Biochemist: The site on this target, a PAS domain-containing protein from Parvibaculaceae, poses a mixed chemical problem. A greasy strip lies between a loop and a helix, with charges of both signs around it. A binder has to cover the grease without stranding those charges. Our binder is a 68-residue, three-helix minibinder.

Target sequence (possibly one domain of the protein): MPDGKSKSDESTSTPARIKPVDALEQAQTKSALAFWQSNASQGSLPHAHLIDPAVLRELLPNIVLIDVIWPDGTLDDAAVPQDFRYRLIGGHSAETHDANLTGTLVSDLSGFGESYSEVMMGFYRSICAQKAPVAAGGTLAIIGKGYRDFEAIYLPFTETGEHVDRLMAAVVYL

Starting binder sequence: QELSDEEEEALLKQFGPPFLENLMRSPKMKEKFSKMSDDEIVAYLARFFGSDKPEVFREVLRIYREQQ

Here is the predicted structure of the unmutated complex.
């Protein structure tokens, strides 16, 4: 059996080095955060219908939209998202990964290591539970292209007024 | 721009326990961690978050366990 613990595993970048939102450095992530903040009200999430290509225009190549899939039926207080689906992947992200993952479920990802889908599921669920922006940066190993540094902001939106129903990420590859 | 050590630790202590709770909802991950030592779990979390401060993740694990 091949040894699954090679030196490459230890040099692989991380998917989510979190940081304070006021430590964002990239214009695109700052603009996306400002958009979210200007549309949030006290204690309420901005509505997903506010995500408008005409408003986001210059940001769209950096945007990833993710639908939150909740279990069917009445949700109790313990309910968590069942899955997530990529609704839109901006051109910069699709080109960087040599793939367009639009329509793909997060539970079906086979990404950058063992259990990647489970880790990303946990990450998105945590944002949905916090109902607040999460900023991240890191270094991502990209198949066939070496390593890329990135900065991202994850922004929760609602369709129902009470639950997170969509995530918008703005991602800058450096 | 670099975070101070105190800022990074505060963020990880705030985000980490809920993240671990949501991760452990996966039966696959629950089984995986049940076969790992605390040192191995801490290293796993540190790698995911890109942190060179694995001791923060011991605290994250402690908080998570107290909430169970």
């Amino acid at each position: 059996m091949p040894d699954g613990k090679s030196k490459s595993d230890e040099s692989t970048s991380t998917p989510a080095r979190i940081k304070p939102v006021d430590a964002l450095e990239q214009a695109q992530t700052k603009s996306a955060l400002a958009f979210w903040q200007s549309n949030a009200s006290q204690g309420s999430l901005p509505h997903a219908h506010l995500i408008d290509p005409a408003v986001l225009r210059e940001l769209l190549p950096n945007i990833v939209l993710i639908d939150v899939i909740w279990p069917d039926g009445t949700l109790d207080d313990a309910a968590v998202p069942q899955d997530f689906r990529y609704r839109l992947i901006g051109g910069h992200s699709a080109e960087t990964h040599d793939a367009n993952l639009t329509g793909t479920l997060v539970s079906d990802l086979s990404g950058f290591g063992e259990s990647y889908s489970e880790v990303m599921m946990g990450f998105y669920r945590s944002i949905c539970a916090q109902k607040a922006p999460v900023a991240a940066g890191g270094t991502l190993a990209i198949i066939g292209k070496g390593y890329r540094d990135f900065e991202a902001i994850y922004l929760p939106f609602t369709e129902t007024g009470e639950h997170v129903d969509r995530l918008m990420a703005a991602v800058v590859y450096l | 721009q670099e975070l101070s050590d105190e800022e990074e630790e505060a963020l990880l202590k705030q985000f980490g326990p809920p993240f671990l709770e949501n991760l452990m909802r996966s039966p696959k991950m629950k089984e995986k961690f049940s076969k790992m030592s605390d040192d191995e779990i801490v290293a796993y979390l540190a790698r995911f978050f890109g942190s060179d401060k694995p001791e923060v993740f011991r605290e994250v694990l402690r908080i998570y366990r107290e909430q169970q």

Structural biologist: On the target, the loop from T14 to P20 supplies I18 and P20, and the helix supplies V119 and F123. Around them sit R17, K19, D22, E114, E118 and R125. In the starting model, the binder's L11, F15, F19 and F48 cover the grease, its N22 hydrogen-bonds to S126, and its K32 pairs with E114. Both the structures and the binding outcomes here are computed, not measured, so experiments could disagree.

Biochemist: Take a triple variant first: E to Q at position 8, L to K at position 23 and Y to F at position 44. What is its expected effect on binding?

Structural biologist: It is expected to diminish binding by a large margin, so the parent sequence stays. In the parent, the binder's L23 and Y44 both pack on the target's V119, and L23 also touches E118; E8 has no steady contact. For the variant, the model finds no placement it trusts. A charged lysine probably suits the greasy V119 poorly, but with three substitutions together the blame can't be assigned.

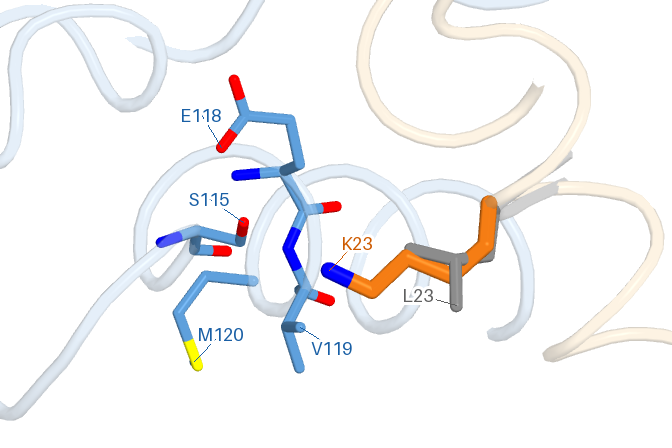
Close-up of L to K at position 23, laid onto the parent's pose, with the old side chain in gray, the new one in orange and the target's S115, E118, V119 and M120 in blue. Dashes in these pictures mark polar contacts in a single prediction; the text goes by what most predictions agree on, which may be fewer bonds.

Biochemist: Next, P to G at position 18, F to L at position 49 and G to N at position 50. What do these do to the strength of the complex?

Structural biologist: They strengthen it greatly, by prediction, and this variant becomes the parent sequence. The binder's P18 only grazed the target's S126, whereas G18 hydrogen-bonds to it through its backbone. F49 packed on I18; L49 instead forms a backbone-to-backbone hydrogen bond with it. N50 lies lightly against R17 and I18, where G50 lay against T14 and R17. Glycine probably helps by lifting proline's limits on the backbone, though the three shares can't be separated.

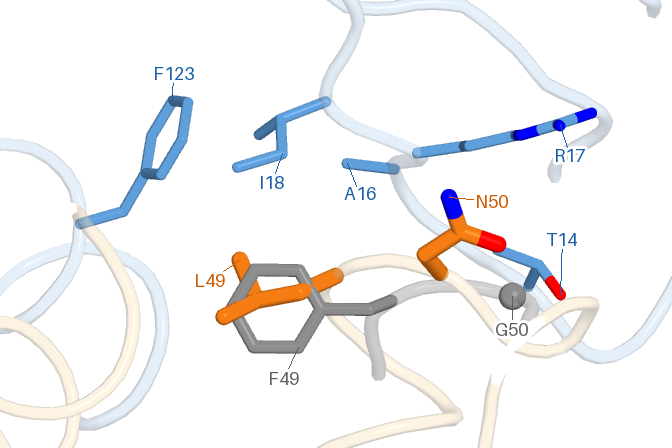
Close-up of F to L at position 49 and G to N at position 50, near the target's T14, A16, R17, I18 and F123.

Biochemist: If L to A at position 11, in the first helix, were the only difference from the parent, would binding remain the same?

Structural biologist: No, it would decrease sharply, according to the model, so the parent is kept. The parent's L11 packs on the target's I18, K19 and P20. With A11 the complex has no dependable predicted pose. Alanine is probably too small to fill the space against that loop.

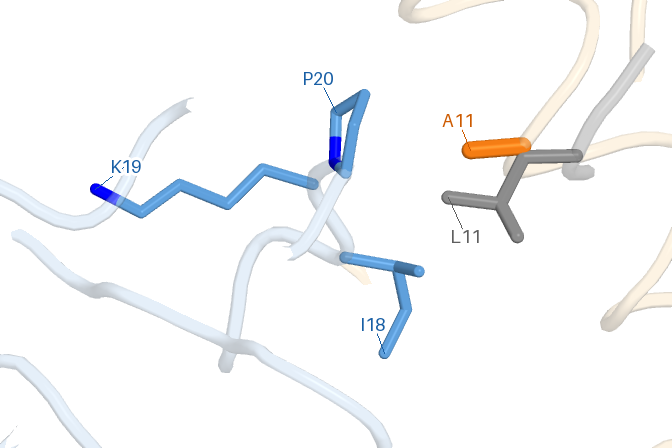
Close-up of L to A at position 11, near the target's I18, K19 and P20.

Biochemist: Now the same L to A at position 11, joined by N to H at position 22 and R to W at position 47. Where does that variant land relative to the parent?

Structural biologist: Far below it in the predictions, and the parent stands. N22 packs on the target's G122 and R125 and hydrogen-bonds to S126, while R47 only skims T14. Again no trustworthy pose emerges. Since the alanine alone is predicted to be this damaging, the result says little about H22 or W47.

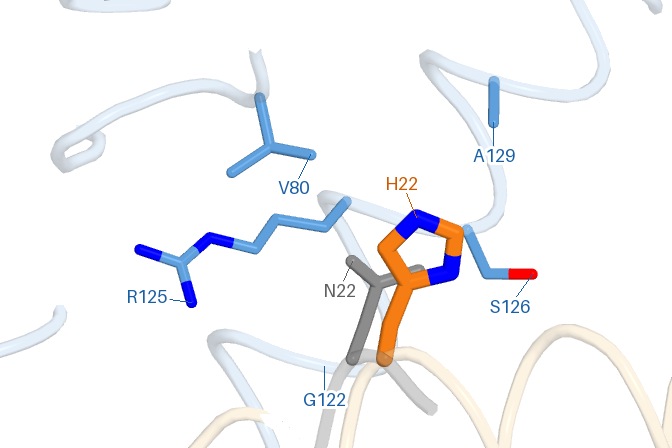
Close-up of N to H at position 22, near the target's V80, G122, R125, S126 and A129.

Biochemist: K to Q at position 53 lies in a loop of the binder. What is its expected effect?

Structural biologist: A large loss of binding is expected, and the parent is retained. Neither K53 nor Q53 has a steady contact with the target. Elsewhere, F19 loses its packing on V119 and L49 its backbone bond with I18, while L3 gains packing on K19 and Q1 a backbone hydrogen bond to E25. The contacts don't show why removing this one positive charge should cost so much.

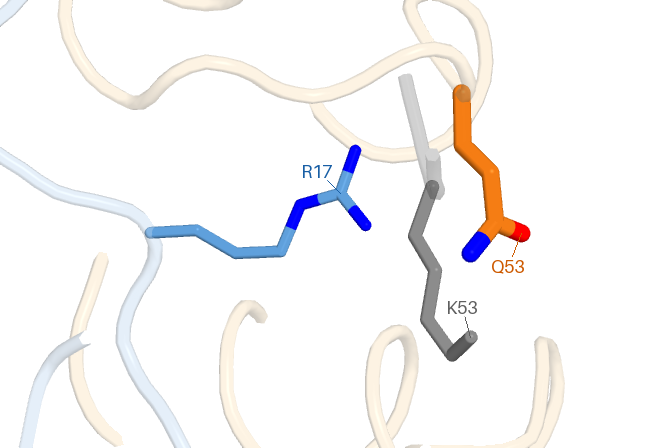
Close-up of K to Q at position 53, near the target's R17.

Biochemist: What does the combination of F to W at position 15, R to H at position 47 and N to Y at position 50 do to the strength of the complex?

Structural biologist: It weakens it severely, as modelled, so the parent carries on. The parent's F15 sits among the target's I18, F123 and S126, with R47 and N50 making only light contacts. The variant yields no reliable pose. Tryptophan may be too bulky for F15's place, but the other two changes could equally be responsible.

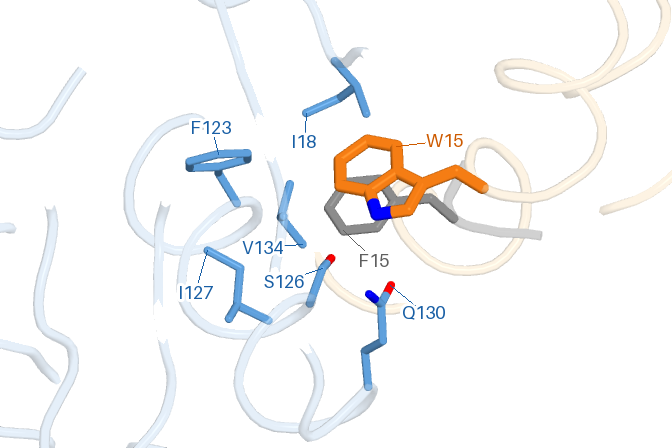
Close-up of F to W at position 15, near the target's I18, F123, S126, I127, Q130 and V134.

Biochemist: Suppose the only differences were E to S at position 8, R to M at position 25 and S to N at position 26. Would binding remain the same?

Structural biologist: No, a steep decrease is predicted, and the parent remains. In the parent, E8 packs on the target's P20, R25 on V80 and S26 on E118. The model can't place the variant with confidence. The swaps remove two charged side chains and enlarge a third, small one, and this test can't tell which matters.

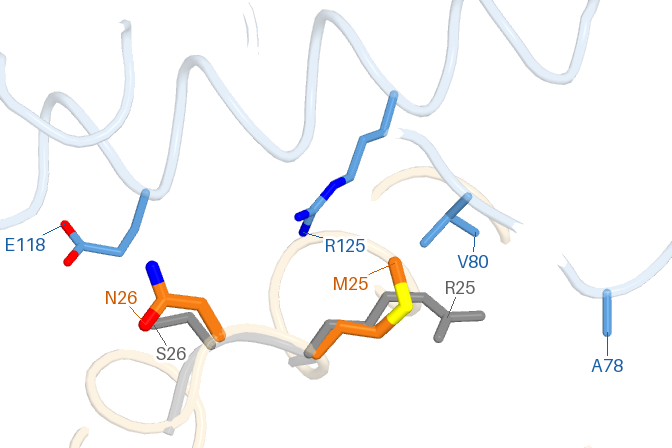
Close-up of S to N at position 26 and R to M at position 25, laid onto the parent's pose, near the target's A78, V80, E118 and R125.

Biochemist: F to E at position 48, in the third helix, puts a charge where there was a ring. Where does it land?

Structural biologist: Below the parent, by a clear predicted margin, so it isn't adopted. F48 packs on the target's P15 and V119; E48 keeps only V119. L49 also loses its backbone bond with I18. K28 gains contacts with E114 and E118, but not enough to compensate. A charged side chain is probably a poor match for this greasy patch.

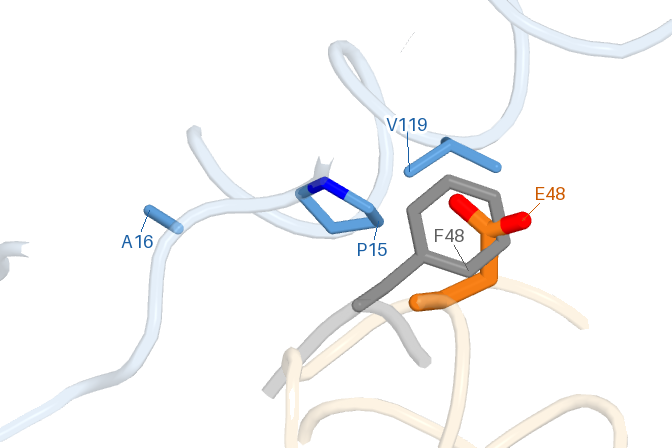
Close-up of F to E at position 48, near the target's P15, A16 and V119.

Biochemist: Back to position 11, this time L to Y. What is the expected effect?

Structural biologist: Essentially none is expected, and the parent is kept. Y11 packs on the same three target residues as L11: I18, K19 and P20. F48 gains I142 but gives up P15, and F19 gives up V119. Set beside the alanine result, this suggests that the position needs bulk, which either a leucine or a tyrosine can supply.

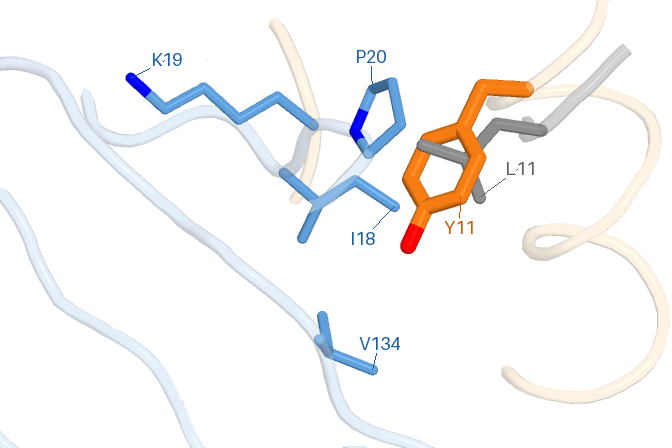
Close-up of L to Y at position 11, near the target's I18, K19, P20 and V134.

Biochemist: And F to L at position 19: what does it do to the strength of the complex?

Structural biologist: It weakens it greatly in the predictions, leaving the parent in place. F19 packs on the target's V119, G122 and F123, and its backbone hydrogen-bonds to S126. With L19 no firm pose is found. Leucine is still greasy, so the likely loss is the aromatic ring's broader surface.

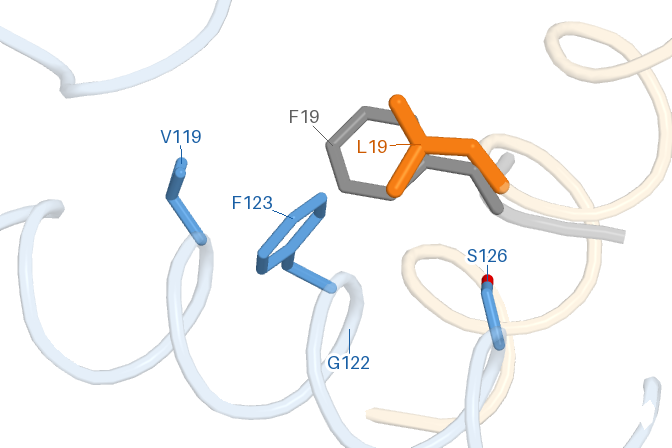
Close-up of F to L at position 19, near the target's V119, G122, F123 and S126.

Biochemist: If K to V at position 28, Y to D at position 44 and R to M at position 47 were the only differences, would binding hold?

Structural biologist: No, it would decrease, plainly though not drastically, in the model's estimate. The parent stays. V28 packs on the target's E118 and M47 on S13, but D44 loses Y44's light touch on S115 and V119. F19, M29 and F48 each lose a contact too. Aspartate is probably a poor neighbor for V119, though the three effects remain entangled.

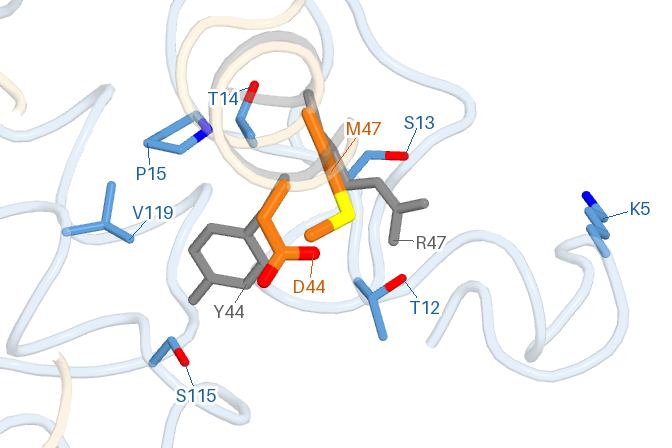
Close-up of R to M at position 47 and Y to D at position 44, near the target's K5, T12, S13, T14, P15, S115 and V119.

Biochemist: E to D at position 8 keeps the charge and shortens the side chain. Where does it land relative to the parent?

Structural biologist: Far below, by prediction, so the parent is unchanged. E8 packs on the target's P20; D8 forms a salt bridge with R17 instead. Meanwhile F48 loses P15, and L49 loses its backbone bond with I18. The shorter side chain may reach R17 only at the expense of contacts elsewhere.

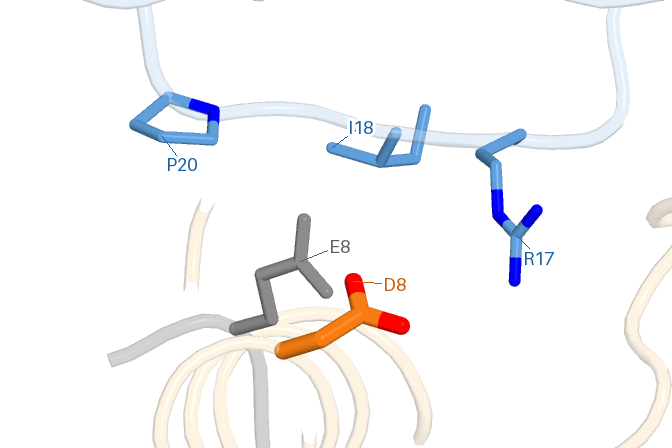
Close-up of E to D at position 8, near the target's R17, I18 and P20.

Biochemist: R to F at position 47, on its own. What is the expected effect on binding?

Structural biologist: A large reduction is expected, and the parent is kept. R47 merely brushes the target's T14, and F47 leaves the model without a confident pose. So slight a contact doesn't account for the drop; losing the positive charge may matter, but that is a guess.

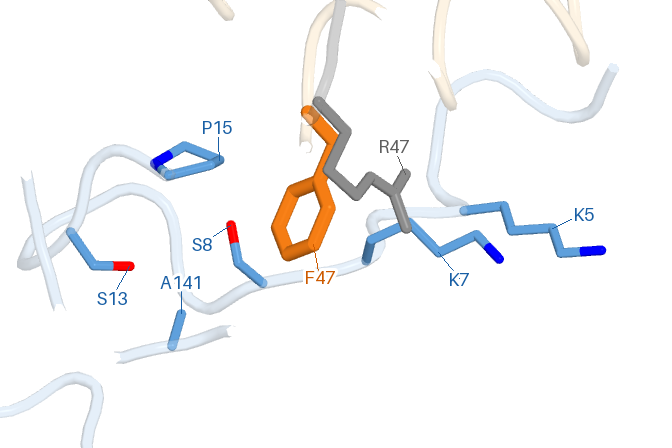
Close-up of R to F at position 47, near the target's K5, K7, S8, S13, P15 and A141.

Biochemist: E to K at position 7 reverses a charge in the first helix. What does it do to the strength of the complex?

Structural biologist: It strengthens it greatly, as predicted, and this variant becomes the new parent sequence. E7 had no steady contact, whereas K7 forms a salt bridge with the target's D22. K28 also gains packing on E118, while F19 loses V119 and F48 loses P15. The likely reason is simple: a positive side chain now faces a negative one.

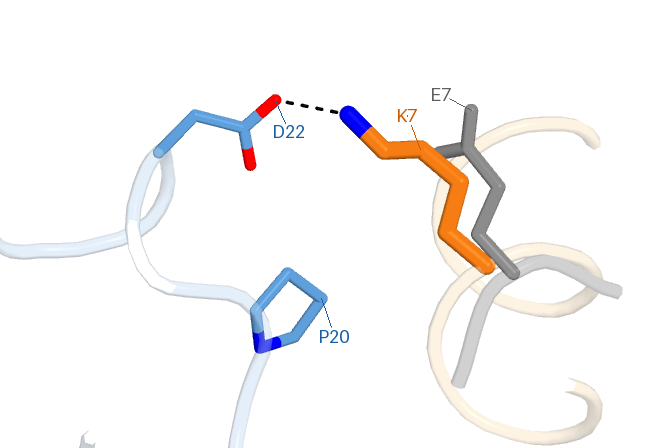
Close-up of E to K at position 7, near the target's P20 and D22.

Biochemist: With that parent, if S to N at position 26 were the only difference, would binding remain the same?

Structural biologist: No, a sharp decrease is predicted, so the parent stays. S26 just touches the target's E118, and N26 gives no pose the model trusts. Asparagine is larger, and this tight loop may not have room for it. The earlier triple containing N26 fared just as badly.

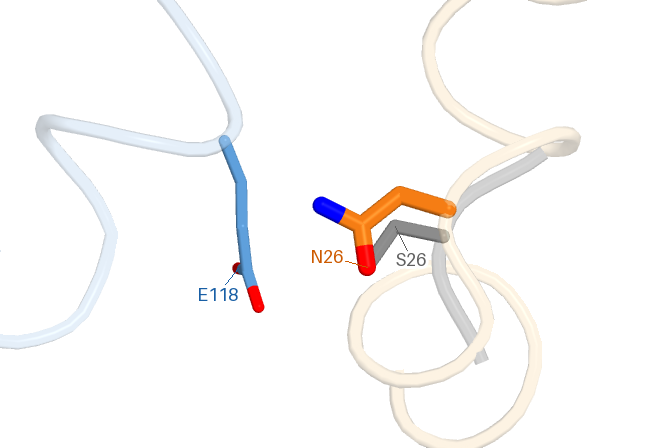
Close-up of S to N at position 26, near the target's E118.

Biochemist: S to P at position 51, in the loop after the third helix: where does it land?

Structural biologist: On par with the parent, by prediction, so it isn't carried forward. S51 packs on the target's P15; P51 rests lightly on A16 and R17 instead, and L49 gains packing on I18. One small contact seems to be traded for another.

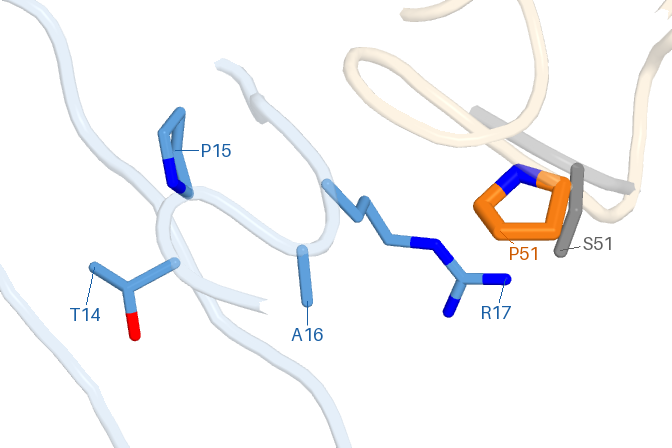
Close-up of S to P at position 51, near the target's T14, P15, A16 and R17.

Biochemist: Which sequence is the overall best, then?

Structural biologist: The one carrying K7, G18, L49 and N50, predicted to bind far better than the starting design.

Final binder sequence: QELSDEKEEALLKQFGPGFLENLMRSPKMKEKFSKMSDDEIVAYLARFLNSDKPEVFREVLRIYREQQ

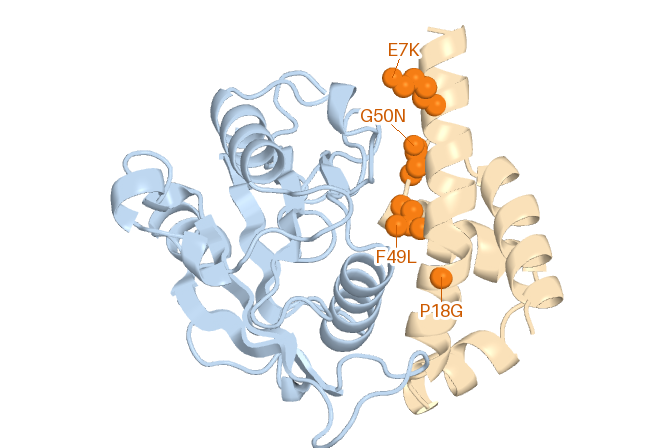
The whole final complex, with the target in pale blue, the binder in pale orange and the side chains that differ from the start as orange spheres.

Biochemist: What does this target want from a binder?

Structural biologist: The predictions favor a greasy core with well-placed charges around it. Position 11 needs bulk against I18, K19 and P20: leucine or tyrosine, not alanine. Position 19 wants phenylalanine against G122 and F123, and position 48 favors an aromatic over a charge. Phenylalanine at 15 and leucine at 23 look worth keeping, though their replacements were only tried in combinations.

Biochemist: And the polar positions?

Structural biologist: Lysine at 7 is favored for D22, and glutamate at 8, which pairs with R17 in the final model, shouldn't be shortened. N22 keeps its hydrogen bond to S126, but its own worth is untested. Serine is favored over asparagine at 26, while 51 accepts serine or proline. Keep K53 and R47 too, even though their contacts don't explain their predicted importance. G18, L49 and N50 are best kept as a set, because their gains were never separated. Above all, avoid putting charge into the greasy patch or trimming the side chains that fill it.